A binder for this HPr family phosphocarrier protein from Clostridium has to cover a chemically mixed surface. Aromatic and aliphatic side chains project from β-strands, with polar loops and charges of both signs close by, so the problem is to bury the greasy patches without leaving polar groups short of partners.

The target sequence is: MIQNYVKINNKTGIHAIPATMITKVAREFEARISMFKSTDYCNACVSTDILSMNLVHGDELLLVAEGYDELQAIEEMKKLIESDFGI

The starting binder is a nanobody: QVQLQESGGGLVQAGDSLRLSCAASGRTDSLIIMGWFRQAPGKEREFVAASIEQEFYADSVKGRFTISRNNAKNTVYLQMNSLKPEDTAVYYCVAPNLEPGNNLENPEGYKYWGQGTQVTVSS

Modelled complex:
Amino acid sequence: MIQNYVKINNKTGIHAIPATMITKVAREFEARISMFKSTDYCNACVSTDILSMNLVHGDELLLVAEGYDELQAIEEMKKLIESDFGI
Amino acid sequence: QVQLQESGGGLVQAGDSLRLSCAASGRTDSLIIMGWFRQAPGKEREFVAASIEQEFYADSVKGRFTISRNNAKNTVYLQMNSLKPEDTAVYYCVAPNLEPGNNLENPEGYKYWGQGTQVTVSS
């Protein structure tokens, strides 16, 4: 199990398009991936969970991954989440 | 399925310390979150602490209680220092199934509950 902090840099936050992109990348890994904002958490493979977190520009999240590919999962997820999601 | 078994409860005096343990068995290879709730007689279940790679505490126990994990043993611990009569409760070890997402302080987010261990703090 490994973790890393990520920051939402996208100025419009995590709406339906970024949320869908997050789930598509998360589903490529065997590792179970969770995202924490304070005591709230979501499953990174479920876009409705992500949307319920109300993630906005400047929010900091804890990513947690557990599985044999957890290192690659965290690296790719951090890269995506901190991006502008390719406007 | 996951089974949770608490131990270490007992009768102590105010100001004493206790250490609770919770051993997890079954399908434990994916337990990201483990935590503790408590329930005093006539009260609702109350969040105490949760552990992922970080530690989260209820305000009423911050600075007095410490949660820790030994992932090799699939065991979570609750070190309780400076115990007060208000800490008297049945203490439950908990774990979620992580789908859907929830809040660490919400008892309804936890699928797996131990049998509970009684902690009684006398003045």

Residues are numbered sequentially along each chain, not by an antibody scheme. Every structure and every change in binding described here is computed, with no measurement to confirm it. Each round alters the binder's best design so far, which I call the template.

Round 1 combines I52->V in CDR2 with N103->S in CDR3, and against the template it computes as strongly negative for binding. In the template, I52 rests on the target's F36 and L62, while N103 hydrogen-bonds to the target's T39 and D40. Both replacements shorten a side chain that is in use, but the variant cannot be placed reliably, so its contacts are unknown.

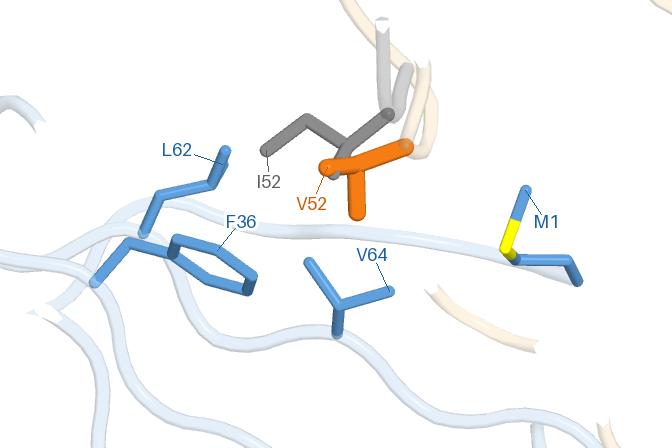
I52->V near the target's F36 and L62, with the old side chain gray, the new one orange and target residues blue. Here and below, any dashes link polar atoms that lie close in one sampled model; some don't hold up in repeat predictions, and the text doesn't count them.

Round 2 makes I32->W in CDR1 and L98->V in CDR3, which together produce much looser predicted binding. I32 lies against the target's M1 and E66, and L98 against its R32 and Y41. No trustworthy complex emerges. An indole may be too bulky at the first position, or valine too short at the second.

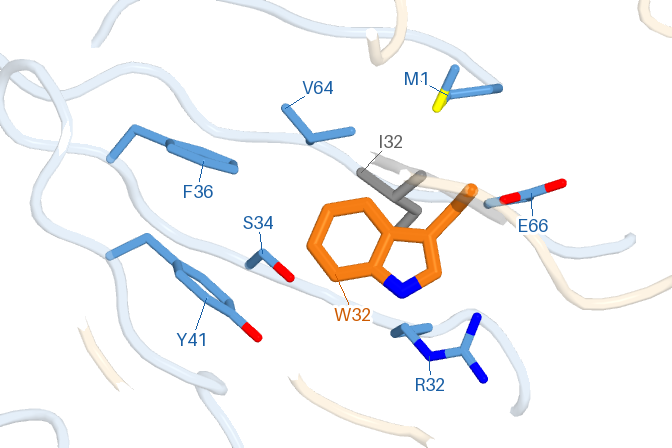
I32->W among the target's M1, F36, V64 and E66.

Round 3 takes N102->Y and G109->P, both in CDR3, and the model says they likely diminish binding severely. N102 pairs backbone to backbone with the target's Y41, which G109 only grazes. The new arrangement is uncertain. Proline restricts the backbone and removes an amide hydrogen, so it could disturb the loop, as could tyrosine's bulk.

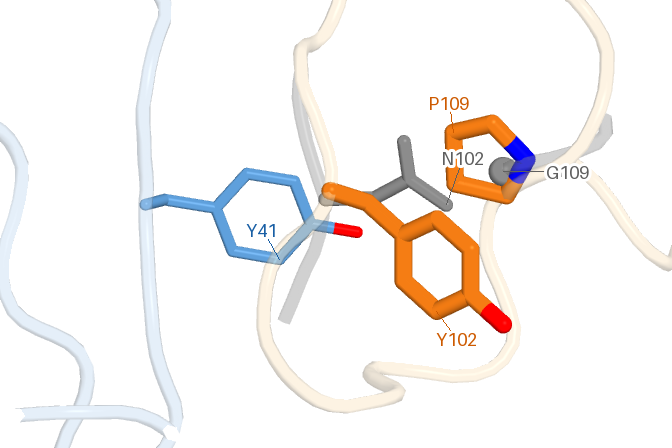
N102->Y and G109->P beside the target's Y41.

Round 4's variant, N97->E with E99->S in CDR3, is dropped, as it is expected to bind far worse. N97 makes a backbone-mediated hydrogen bond with the target's R32, and E99 brushes its N43 and V46. The variant finds no convincing placement, and these modest contacts do not explain so large a loss.

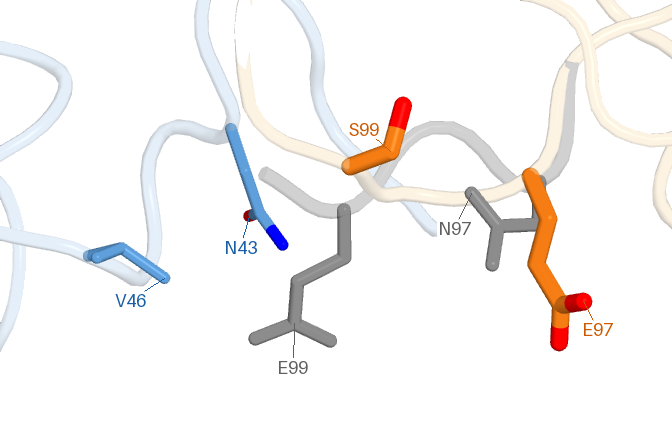
N97->E and E99->S laid onto the template's pose, with the target's N43 and V46.

Under round 5's I32->M in CDR1 and E105->D in CDR3, the predicted interaction is heavily disfavoured. Methionine puts a longer, more flexible chain where I32 meets the target's M1 and E66, and aspartate shortens one that leans on the target's T39. Either could spoil the fit, but there is no dependable structure to inspect.

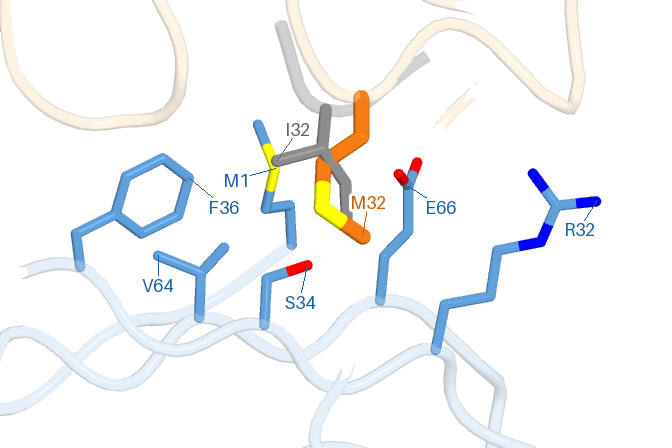
I32->M near the target's M1, F36, V64 and E66.

Round 6 makes E105->R alone, and it computes as strongly negative for binding. Again the complex is poorly defined. The glutamate's contact with the target's T39 hardly accounts for this. Since aspartate was also in a losing variant, I suspect that this CDR3 position depends on glutamate's shape as well as its charge.

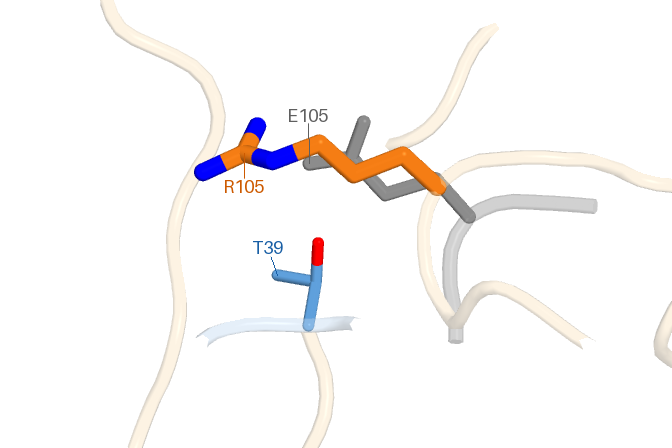
E105->R next to the target's T39.

In round 7, E53->V in CDR2 with N103->S in CDR3 gives looser predicted binding than the template. V53 keeps the glutamate's contacts with the target's M1 and Q3. S103 still hydrogen-bonds to the target's D40 but loses T39 as a partner. Serine's shorter reach is a plausible cause, though the valine may contribute.

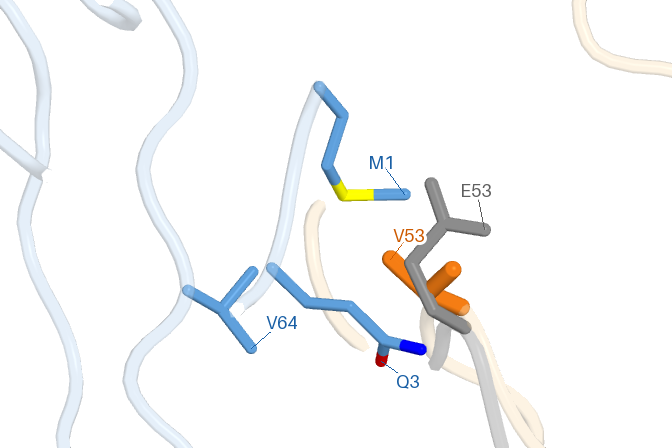
E53->V beside the target's M1, Q3 and V64.

Round 8 pairs N97->H with L98->I in CDR3, and by the model's account this likely weakens binding greatly. These positions normally supply a hydrogen bond to the target's R32 and a surface against R32 and Y41, and here no credible complex forms. Isoleucine, like valine earlier, branches next to the backbone and may fit poorly, but histidine could equally be responsible.

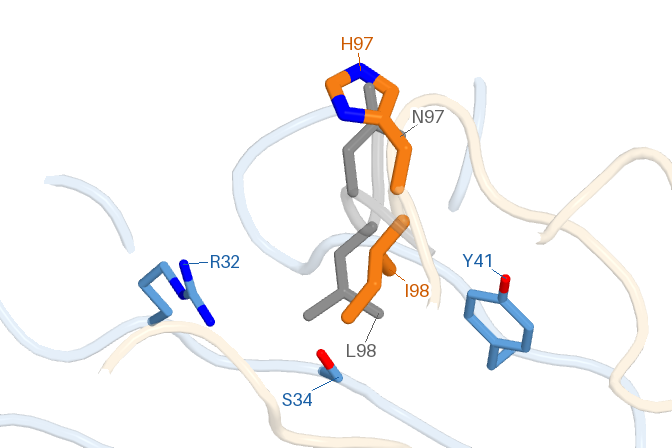
N97->H and L98->I near the target's R32, S34 and Y41.

Round 9's variant, S30->W in CDR1 with E99->D in CDR3, is a keeper, predicted to bind better. W30 meets the target's R32 as serine did, now offering a broad ring to the arginine. D99, replacing a barely engaged glutamate, sits near the like-charged D49 of the target. Elsewhere, the binder's F56 gains target S38 and G109 makes a backbone hydrogen bond with target Y41, while the binder's I33 loses Y41. Tryptophan seems the likelier source of the gain, but both replacements enter the template together.

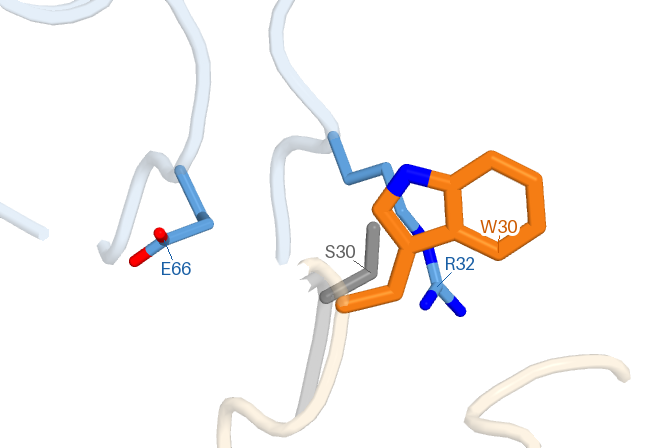
S30->W with the target's R32 and E66.

Under round 10's P100->R in CDR3, the modelled interaction is strongly favoured. Proline scarcely reached the target's Y41 and D49, whereas arginine lies along V46 and D49 and forms a salt bridge with the latter. Its long hydrocarbon stem and charged tip suit a hydrophobic residue next to an acid. The binder's D99 also trades its unfavourable neighbour for a salt bridge with target R32, L98 gains a backbone hydrogen bond with target N43, and I33 recovers Y41, though G109's bond goes. This single replacement earns the credit and joins the template.

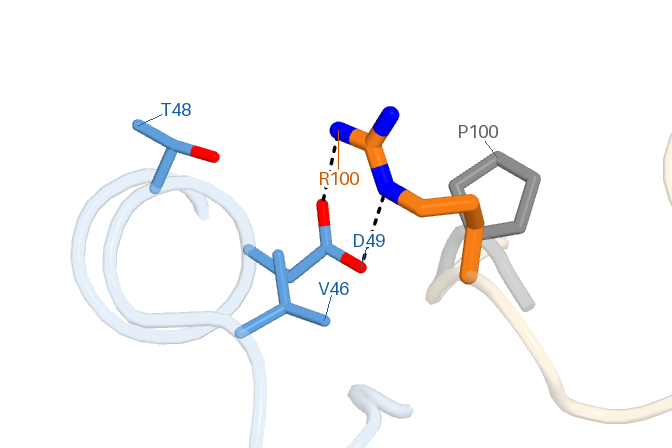
P100->R with the target's V46, T48 and D49.

Round 11 makes R100->Y and N103->T in CDR3, which compute as strongly negative against the updated template. Y100 still covers the target's V46 but cannot form the salt bridge with D49. T103 keeps hydrogen bonds to the target's T39 and D40 and adds one to T39's backbone. That points to the lost charge pair as the main cost, without clearing threonine.

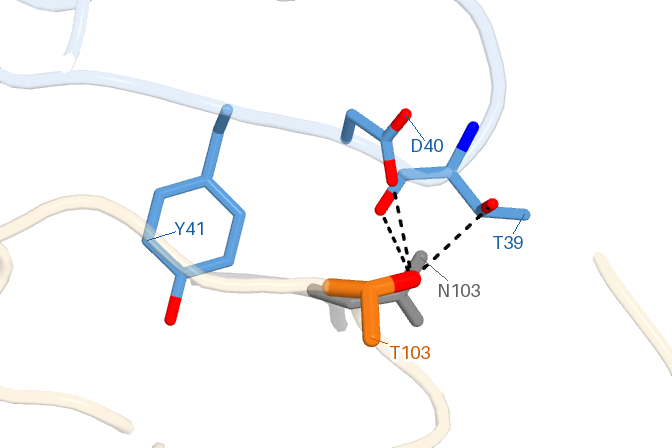
N103->T beside the target's T39, D40 and Y41.

Round 12's N102->D in CDR3 yields equivalent predicted binding, and the template stands. Aspartate keeps both the backbone pairing and the close contact with the target's Y41. Main-chain bonding probably matters most here, provided the side chain stays about this size.

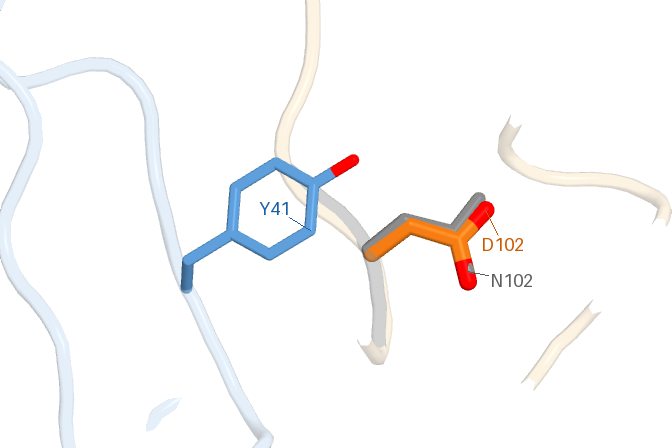
N102->D against the target's Y41.

Round 13 makes N97->D in CDR3, which the model says likely has no real effect on binding. The hydrogen bond with the target's R32 fades to a glancing contact, and the binder's I32 and L98 lose target E66 and N43 respectively. These links appear dispensable. Aspartate matches asparagine in size, unlike the glutamate and histidine tried earlier, which may be why it is tolerated. N97 stays.

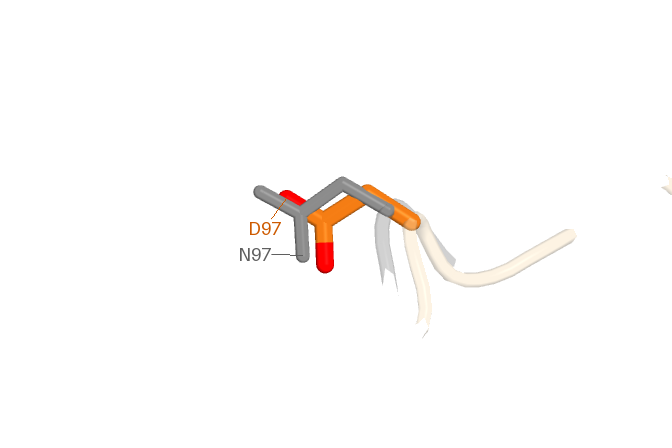
N97->D, with no target residue close enough to be drawn.

Round 14's variant, I32->V in CDR1 with L104->M in CDR3, is kept, with better predicted binding. V32 retains the target's M1, F36 and V64 but releases E66. M104 preserves leucine's backbone pairing with target T39 and its contacts with T39 and Y41, and also reaches F36. Meanwhile the binder's W30 spreads onto target S34, V64 and A65, perhaps using room freed by valine. The extra burial seems to outweigh several losses, including the salt bridge from binder D99 to target R32. Both replacements carry forward, their shares unresolved.

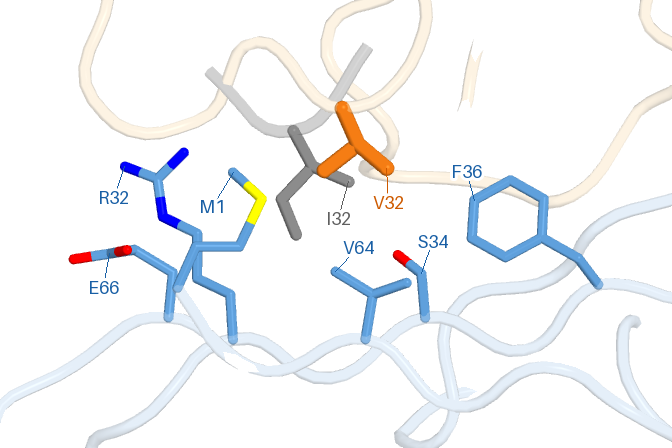
I32->V among the target's M1, F36, V64 and E66.

Under round 15's F56->M in CDR2 and L98->R in CDR3, the computed interaction is heavily disfavoured. M56 keeps phenylalanine's contacts with the target's S38 and T39. R98 gives up target Y41 for a hydrogen bond to S34, and the binder's W30 loses S34, V64 and A65. Although D99 regains its salt bridge, I infer that this repays little of the lost hydrophobic contact.

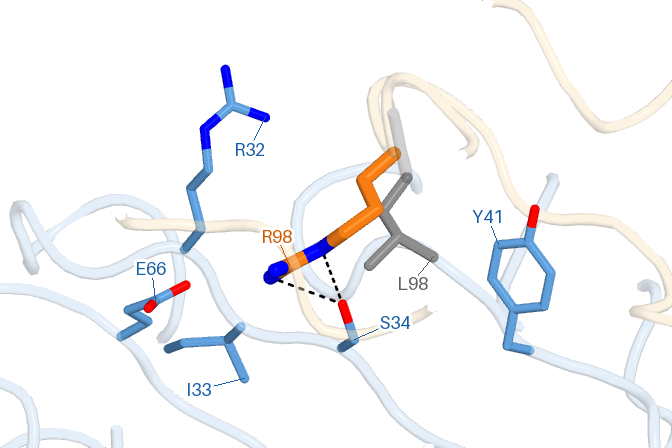
L98->R near the target's R32, S34, Y41 and E66.

Round 16 combines F56->W in CDR2 with N103->G in CDR3, and it computes as strongly negative for binding. W56 still meets the target's S38 and T39, but glycine has no side chain to hydrogen-bond with T39 and D40. The binder's W30 again withdraws from target S34, V64 and A65, while N97 regains its bond to R32. The missing asparagine is a reasonable suspect, though the larger ring may share the blame.

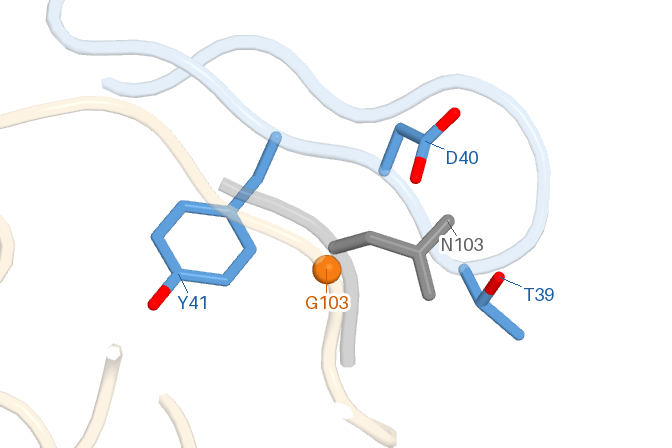
N103->G beside the target's T39, D40 and Y41.

The best design overall is the round 14 template, carrying S30->W, I32->V, E99->D, P100->R and L104->M. It is predicted to bind far better than the starting nanobody, with a confidently modelled interface.

Its sequence is: QVQLQESGGGLVQAGDSLRLSCAASGRTDWLVIMGWFRQAPGKEREFVAASIEQEFYADSVKGRFTISRNNAKNTVYLQMNSLKPEDTAVYYCVAPNLDRGNNMENPEGYKYWGQGTQVTVSS

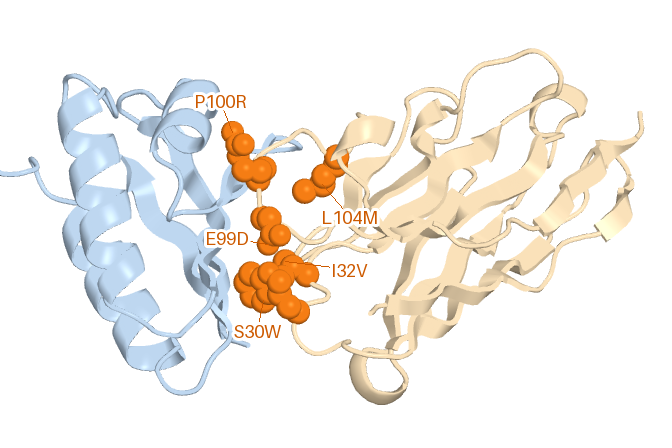
The final complex, with the target pale blue, the binder pale orange and the side chains that differ from the start as orange spheres.

The predictions favor a binder that covers the target's strands with hydrophobic side chains and fastens CDR3 with polar bonds. The clearest preference is for arginine at binder position 100, across the target's V46 and paired with D49. On the strands, the favored combination is a broad aromatic at 30 over target R32, S34 and V64, a compact valine at 32, methionine at 104 reaching target F36 and Y41, and leucine at 98 against Y41, with I33 and I52 also covering F36. Binder positions 102 and 104 should keep their backbone pairing with target Y41 and T39, and asparagine at 103 its bonds to T39 and D40. Aspartate is tolerated at 97 and 102 but adds nothing.

The predictions argue against arginine at binder position 105. With less certainty, because the changes came in pairs, they also discourage losing the positive charge at 100, enlarging 32, 97 or 102, putting proline at 109, or replacing F56, L98 or N103.